Mutating a nanobody against a bacterial acyltransferase

The target is a phospholipid/glycerol acyltransferase domain-containing protein from Phycisphaerales, or possibly one domain of it. The binder is a 126-residue nanobody.

Target sequence: MSEQAPRRRGPIYFVIRNLCWFFNKITTRAVFLHADRLPIDGAYLIVANHQSFLDPPLIGCNITQRDITYLARSSLFNNPIFGGVLKRINVIPIRDEAGDIQAIRDIIARLKNGEAVLMFPEGARSFDGQMVPFRNGASLIIRRAKCPVIPVAVEGAFDAMPRTGKWIKPRSRTMVMFGHPIPFADLKGQDMNAKLQHEIESMRLALRTELRRRTGGRFPPKGPGDQVFGSASDSSAGSASSSG

Starting nanobody: QVQLVESGGGLVQAGGSLRLSCAASGRIPSNYDVGWFRQAQGKEREFVATIELRGGNTYYTNSVKGRFTISRDDATNTVYLQMNSLKPEDTAIYYCAAWRVSLVGGLLDPDDDDYWGQGTQVTVSS

Predicted structure:
Amino acid sequence: MSEQAPRRRGPIYFVIRNLCWFFNKITTRAVFLHADRLPIDGAYLIVANHQSFLDPPLIGCNITQRDITYLARSSLFNNPIFGGVLKRINVIPIRDEAGDIQAIRDIIARLKNGEAVLMFPEGARSFDGQMVPFRNGASLIIRRAKCPVIPVAVEGAFDAMPRTGKWIKPRSRTMVMFGHPIPFADLKGQDMNAKLQHEIESMRLALRTELRRRTGGRFPPKGPGDQVFGSASDSSAGSASSSG
Amino acid sequence: QVQLVESGGGLVQAGGSLRLSCAASGRIPSNYDVGWFRQAQGKEREFVATIELRGGNTYYTNSVKGRFTISRDDATNTVYLQMNSLKPEDTAIYYCAAWRVSLVGGLLDPDDDDYWGQGTQVTVSS
């Protein structure tokens, strides 16, 4: 039997999660698929594509089985009131000056403490709605923590509020899909990033199709997000970069 | 504060070549990527190419693969976009940009320190 109980941070976490749920339902009519797949207990890494500033509240607002650990730059904690709120909603600081190595160590420590942690292995929000290759942070964490991974796909969020935008576009729609947990035994091969990215890309494109079906083709607009990650009409090039 | 200045745009005939330069006014931290975007008349800005300052890996949008090459010169703080086999559909304003990247993602980080240049016009005549 598991020795760890589900972590709950308290009423402020609960209130803010529900406020995010209502906000997402009102502003983008968010649809959430299969959040019940997330385990109630045990450590796991939640891995998602990153389209928008909306992604953390979109993903987190429908996870009711347990509290999720989020990450943010340590500079956001400098204001004691705002920093206090962030701590109560289970956001932990990642020190900018310590760089990525310390962030990875902190995440591994949280996973070993039984927490579920959300991360975005692309490293930045998308600029055109397509995915980019995952960076090595997720694979390093998974190999060290030896934890299961929950793949998650988000769609519509880029078109609703892109990196270059300041407000949510009217008549936007968003969808989030939670994949089946992938045990570490199925991931420990050398192609961990490729497996995860393929799974998330497949879900992302399915969500993009479903959004169009629900909106009669209106949303999201046609664009680079329609492209399958890694596909090209000319498949003979792309991996060989010129030396700079 | 880092400022990005593009140069090298102009008019070129289809099939021709052009090299864009993006000069930075100061050292860009190694946890940033640098890249090129373009915006054609009446269209949204689209991604073209990026280079990781750490490691030198490059990525290209599908429509430019095999024709465009992004590179950098650390000694001069300059990133280049070599554009070969130009087509009329490559006509656009080309912007240089730099943005922060993390191995674990930019969660709850609303004030990204993105730097954008003013843009340089590239026109490809048929």

The site combines greasy target residues (F53, L71, I104, F120, F127) with charged ones (R73, D96, D100, R135, R163). The nanobody's CDR3 loop supplies most of the starting contacts. Numbering runs sequentially along each chain, with no antibody scheme.

Every structure and binding effect here is computed rather than measured. Each design adds mutations to the best binder so far, called the template, and is compared with it.

The first design is L103I + V104F + G105F, all in CDR3. L103 rests on the target's D100 and I104, V104 on its A103, I104 and I107, and G105 grazes its F120 and G123. The result is predicted to be about as good a binder, so the template stays. The pose shifts: I103 moves to the target's M119 and P121, F104 adds its L71 and I94, and F105 meets its A72 and R73. Lost contacts elsewhere may cancel the extra packing.

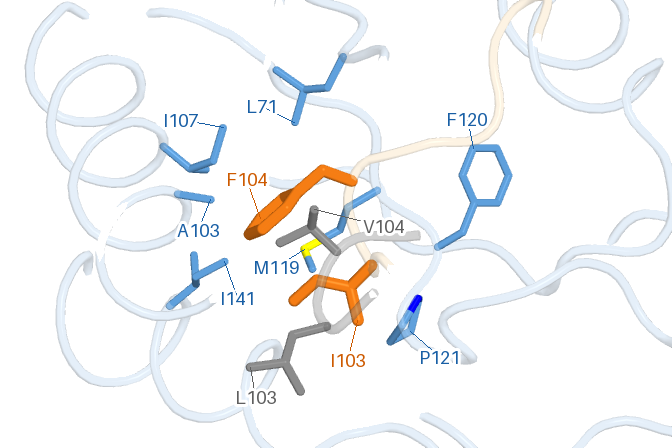
V104F and L103I near the target's L71, I107 and M119, with old side chains gray, new ones orange and target residues blue. These views use one predicted model apiece and draw its polar contacts as dashes; a bond that most other predictions lack is treated as absent in the text.

L108P replaces a CDR3 leucine lying against the target's A72 and V91. The modelled interaction becomes stronger, and this is the new template. In a shifted pose, P108 sits against the target's H50, F53 and R125. Proline restricts the backbone, so it plausibly holds the loop in a shape that suits this patch.

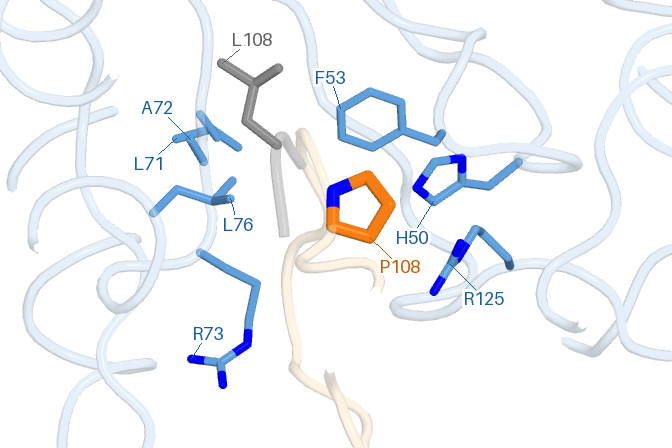
L108P with the target's H50, F53, A72 and R125.

D33P + Y59R + D111Q touches all three CDRs. D33 in CDR1 and D111 in CDR3 form salt bridges with the target's R135 and K166, while Y59 in CDR2 leans on its P133. The predicted verdict is neutral, and the template is unchanged. P33 and Q111 find no lasting partner, but R59 pairs with the target's D128 and framework E44 with its K169. This looks like an even trade of charge pairs.

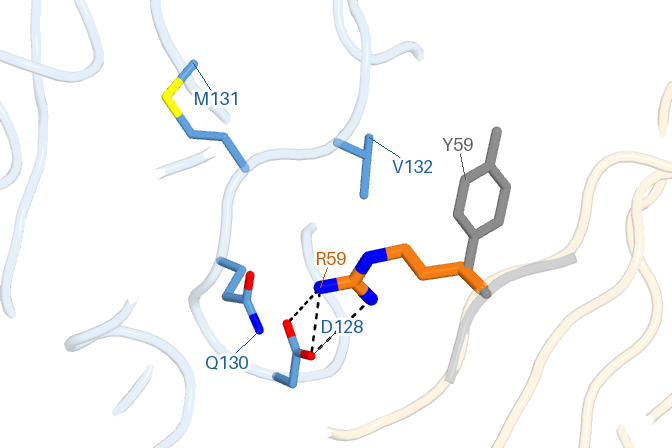
Y59R near the target's D128 and V132, with the old binder laid onto the new pose.

W99Y + L107F + P108F returns to CDR3. W99 lies on the target's F127, and P108 on its H50, F53 and R125. L107 touches its F53, P56, A72 and L76 and makes backbone hydrogen bonds to its L71 and R73. The computed binder is no better or worse, so nothing is kept. Y99 adds the target's A124, F107 moves toward its Y70 and V91 without those backbone bonds, and F108 retains only its F53. Gains and losses may balance.

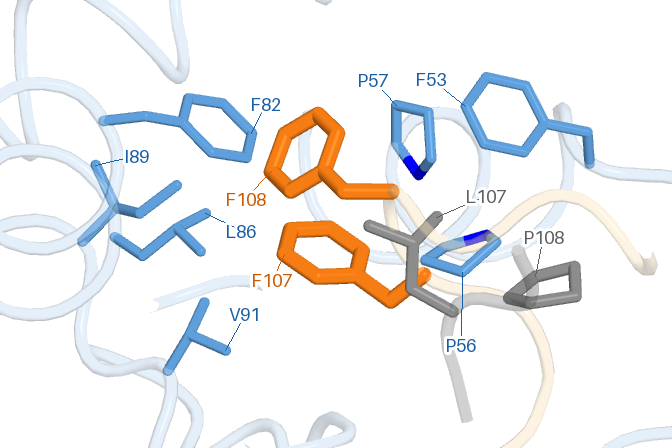
L107F and P108F beside the target's F53, P56 and V91.

S102P alters a CDR3 serine whose backbone hydrogen-bonds to the target's G123. The predicted interaction is neither stronger nor weaker, and serine stays. P102, which has no amide hydrogen to donate, loses the bond and only skims the target. Either the bond matters little or proline's rigidity may compensate.

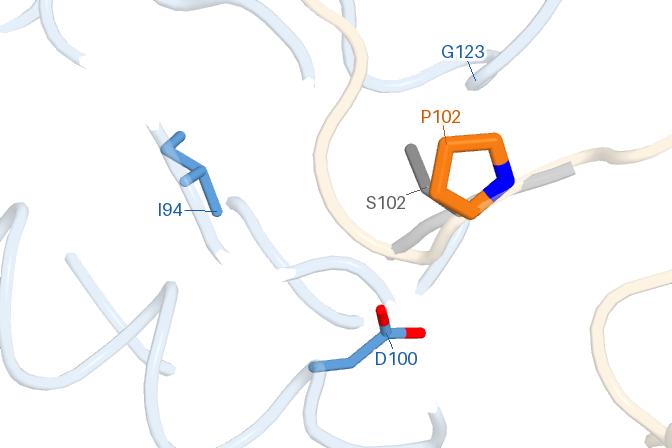
S102P near the target's I94, D100 and G123.

In V101S + L103T + G105Y, the original V101 brushes the target's G123, A124 and R135, L103 lies on its D100 and I104, and G105 bonds backbone to backbone with its F120. The combination is predicted to destabilize binding and is dropped. S101 gains a hydrogen bond to the target's R135, but T103 leaves its I104, and Y105 gives up the F120 bond for its A72 and R73. Either loss could be responsible.

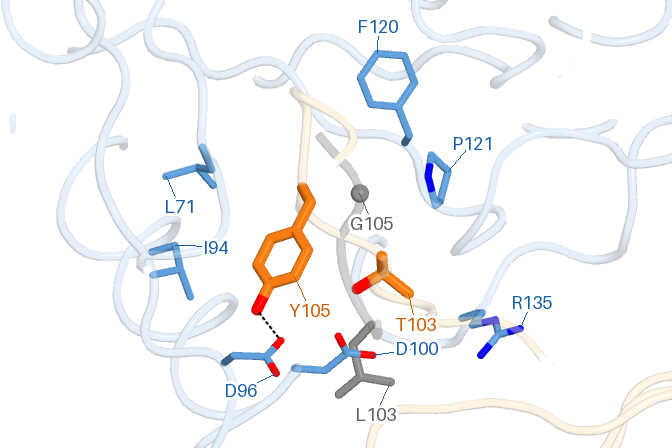
L103T and G105Y among the target's L71, D100, F120 and R135.

Next is N31G + W99Y + L107A. N31 in CDR1 just reaches the target's D96, W99 rests on its F127, and L107 combines broad packing with backbone bonds to its L71 and R73. The model gives a better binder, which becomes the template. G31 has no steady contact, Y99 touches the target's A124 and F127, and A107 keeps the backbone bonds while nestling against its A72. Leucine's bulk seems dispensable, though no single mutation can claim the gain.

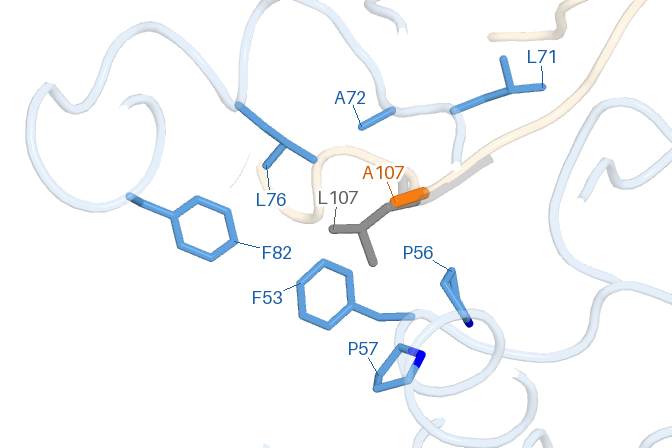
L107A with the target's F53, L71, A72 and L76.

Y59H + Y99H + G106R changes Y59, on the target's P133 and R135, Y99, on its A124 and F127, and G106, whose backbone bonds to its H50. The computed interaction weakens, so the template stands. Each histidine covers less of the target. R106 loses the backbone bond and pairs with the target's D96, but also approaches its R73, where repulsion may offset that salt bridge.

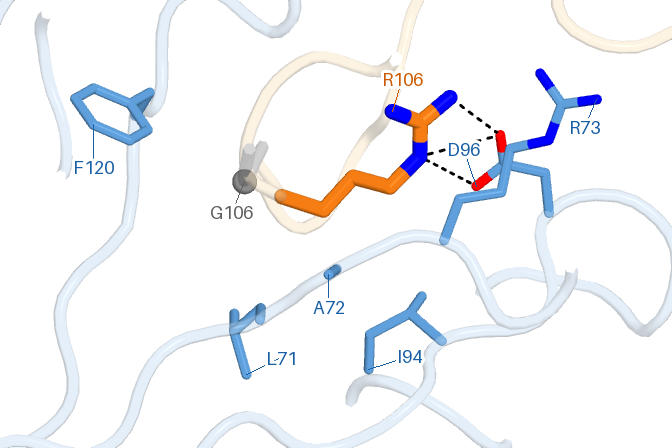
G106R beside the target's L71, R73 and D96.

R54K + Y99W + L103F alters CDR2's R54, which grazes the target's E97, along with Y99 on its A124 and F127 and L103 on its D100 and I104. The predicted effect is destabilizing, and the design is set aside. K54 makes only glancing contact, and W99 loses the target's A124. F103 reaches its M119 and P121, but the binder's V104 comes away from the target's I104 and I107, suggesting that the ring displaces its neighbor.

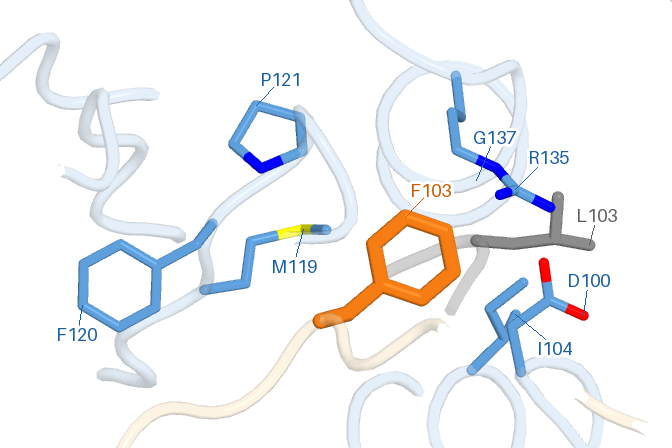
L103F among the target's D100, I104 and M119, with the old binder laid onto the new pose.

D33Y replaces the CDR1 aspartate paired with the target's R135. It is predicted to leave a poorer binder and is not kept. Y33 settles on the target's A124 and F127 as the pose shifts, while framework F37 leaves that F127. On this template, the new packing apparently fails to repay the lost contacts.

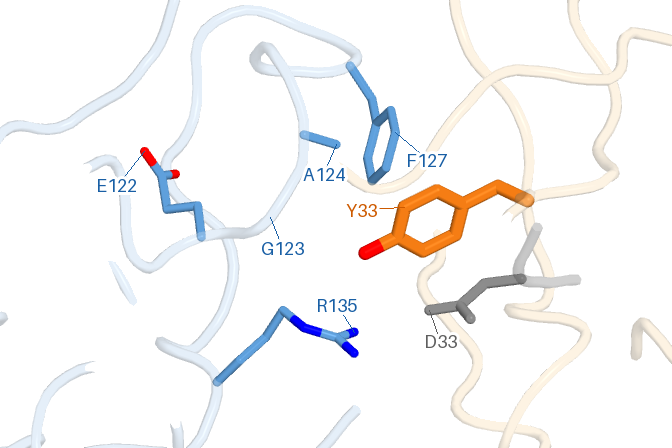
D33Y with the target's A124, F127 and R135.

R54F swaps out the CDR2 arginine that lightly touches the target's E97. The modelled interaction is weaker, and arginine remains. F54 finds no steady partner. The local contacts explain little, although arginine may offer longer-range attraction to this acidic stretch.

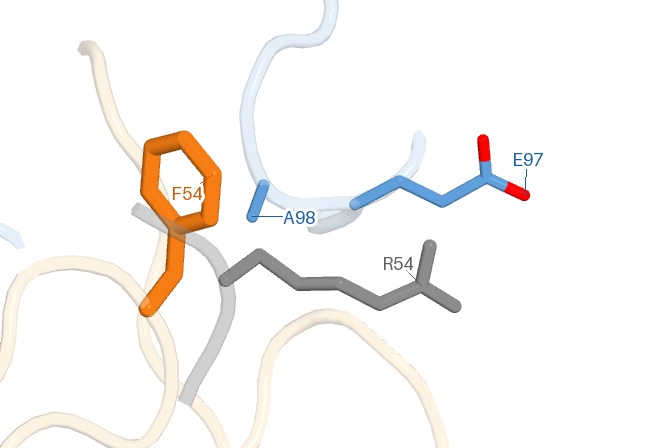
R54F near the target's E97 and A98.

D33Y + G55N + V101T changes D33, paired with the target's R135, G55 in CDR2, which has no steady contact, and V101, which lies on the target's G123. The predicted verdict is stabilizing, making this the template. Y33 rests on the target's F127, N55 stays free, and T101 hydrogen-bonds to its R135 and the backbone of its G123. Since D33Y alone did worse, the other mutations matter. Threonine may keep valine's shape while giving R135 a replacement partner, but its effect is not isolated.

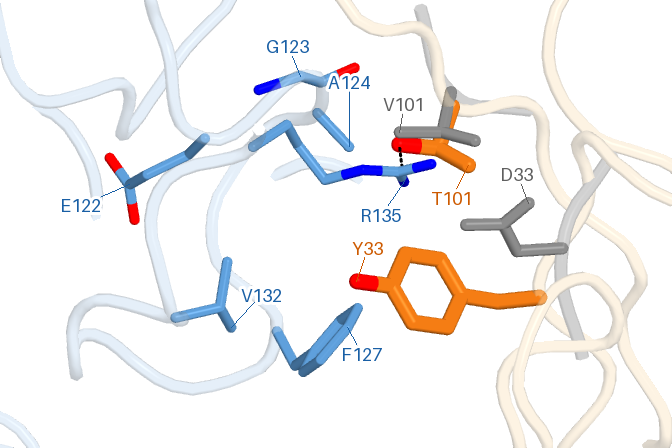
V101T and D33Y around the target's G123, F127 and R135.

L103I now comes alone, at the leucine lying on the target's D100 and I104. The prediction is a much poorer binder, so leucine stays. I103 turns toward the target's A103 and M119 and bonds to the backbone of its F120. The binder's G105 loses its own bond to that residue, and V104 loses packing. Branching close to the backbone may distort the loop, a cost that the accompanying mutations or different template could have masked in the first design.

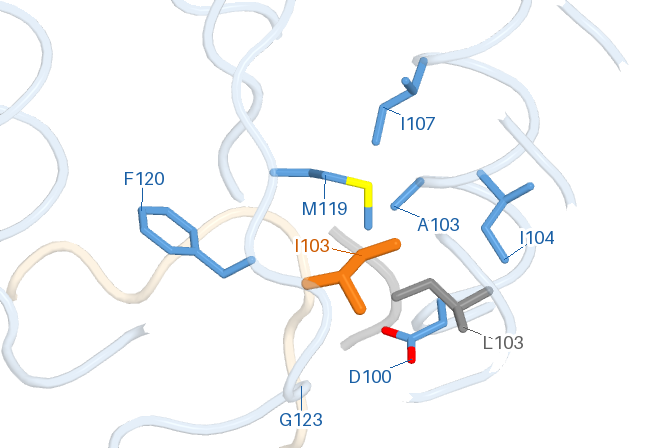
L103I near the target's D100, M119 and F120, with the old binder laid onto the new pose.

In Y33D + G105F + P110A, Y33 starts on the target's F127, G105 is bonded to its F120, and CDR3's P110 rests on its F53. The computed interaction is far weaker, and the template holds. D33 regains the target's R135, but A110 loses contact. F105 moves to the target's F53, P56 and L76 and bonds to its L71 and R73, the partners of the binder's A107. The loop seems to slip out of register.

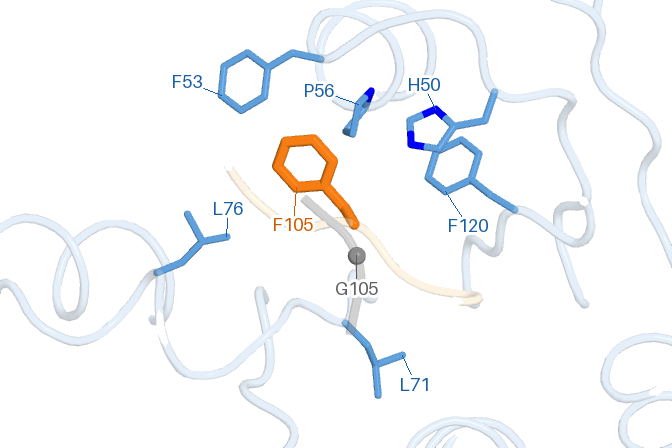
G105F among the target's F53, P56 and F120, with the old binder laid onto the new pose.

A107S adds a hydroxyl to the alanine that touches the target's A72 and bonds to the backbone of its L71 and R73. This is predicted to destabilize binding, so alanine is retained. S107 loses those bonds and hardly meets the strand. A polar group probably fits badly in these greasy surroundings.

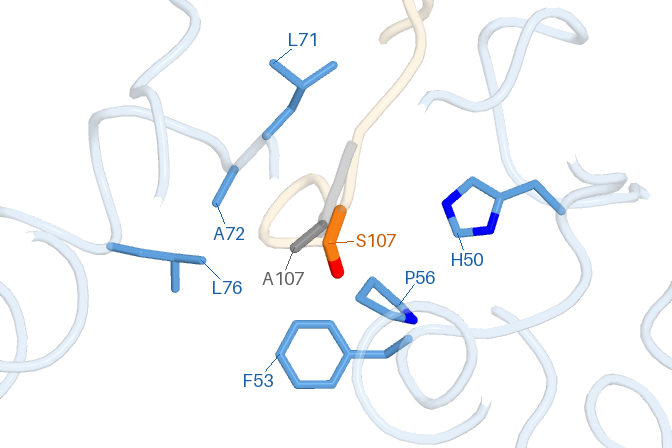
A107S beside the target's L71, A72 and L76.

R100L + P110R + D114G changes CDR3 residues. R100 lies along the target's R73 and pairs with its D96, P110 touches its F53, and D114 pairs with its R163. The modelled binder is much poorer and is discarded. L100 still touches the target's R73, but R110 and G114 have no steady partners. Lost salt bridges, and added positive charge near an arginine-rich surface, are likely contributors.

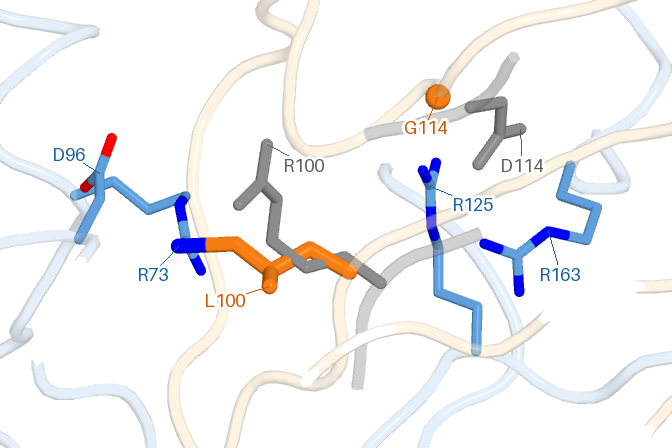
R100L and D114G with the target's R73, D96 and R163.

Y33T + Y99L + G105L replaces Y33 on the target's F127, Y99 on its F127 and R163, and G105, bonded to its F120. The predicted interaction is far weaker, and the template stays. T33 and L99 keep the same partners, and L105 keeps its bond while adding the target's H50 and G123. The pose shifts, however, and the binder's L103 and V104 lose some packing. Crowding at 105 or the missing aromatic rings could be the cause.

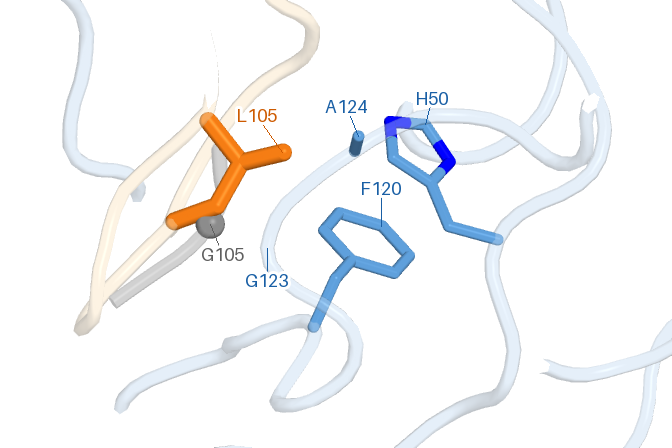
G105L among the target's H50, F120 and G123.

The best design overall carries N31G + D33Y + G55N + W99Y + V101T + L107A + L108P. It is predicted to bind far better than the starting nanobody, with a confidently modelled interface.

Final nanobody: QVQLVESGGGLVQAGGSLRLSCAASGRIPSGYYVGWFRQAQGKEREFVATIELRNGNTYYTNSVKGRFTISRDDATNTVYLQMNSLKPEDTAIYYCAAYRTSLVGGAPDPDDDDYWGQGTQVTVSS

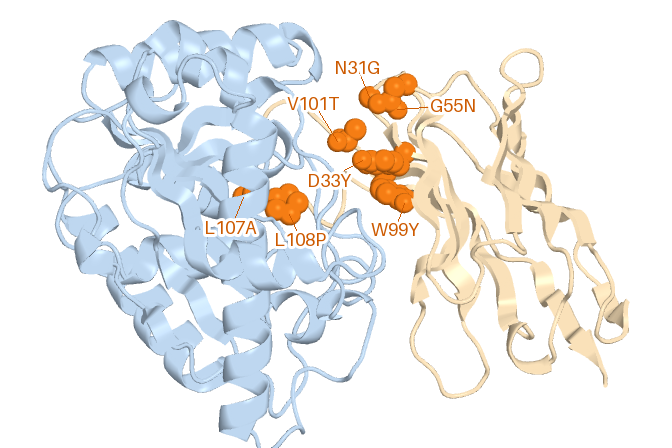
The final complex, with the target pale blue, the binder pale orange and side chains that differ from the start as orange spheres.

The predictions favor a CDR3 that fits the target closely through its backbone. That means leucine at binder position 103 and valine at 104 against the target's I104, and glycines at 105 and 106 bonding to its F120 and H50. A small nonpolar alanine suits 107 beside the target's L71 to R73 strand, with prolines at 108 and 110 on its F53. The clearest single-mutation evidence is for L103, A107 and P108.

Around that core, the models favor tyrosines at binder positions 33 and 99 on the target's F127, with Y33 favored only alongside N55 and T101, whose hydroxyl can meet the target's R135. They also keep the binder's R54, R100 and D114 opposite the target's D100, D96 and R163. The changes to avoid are isoleucine at 103, serine at 107 and phenylalanine at 54 and, on the weaker evidence of combined mutations, bulk at 105 or 106 and stripping CDR3 of its salt bridges.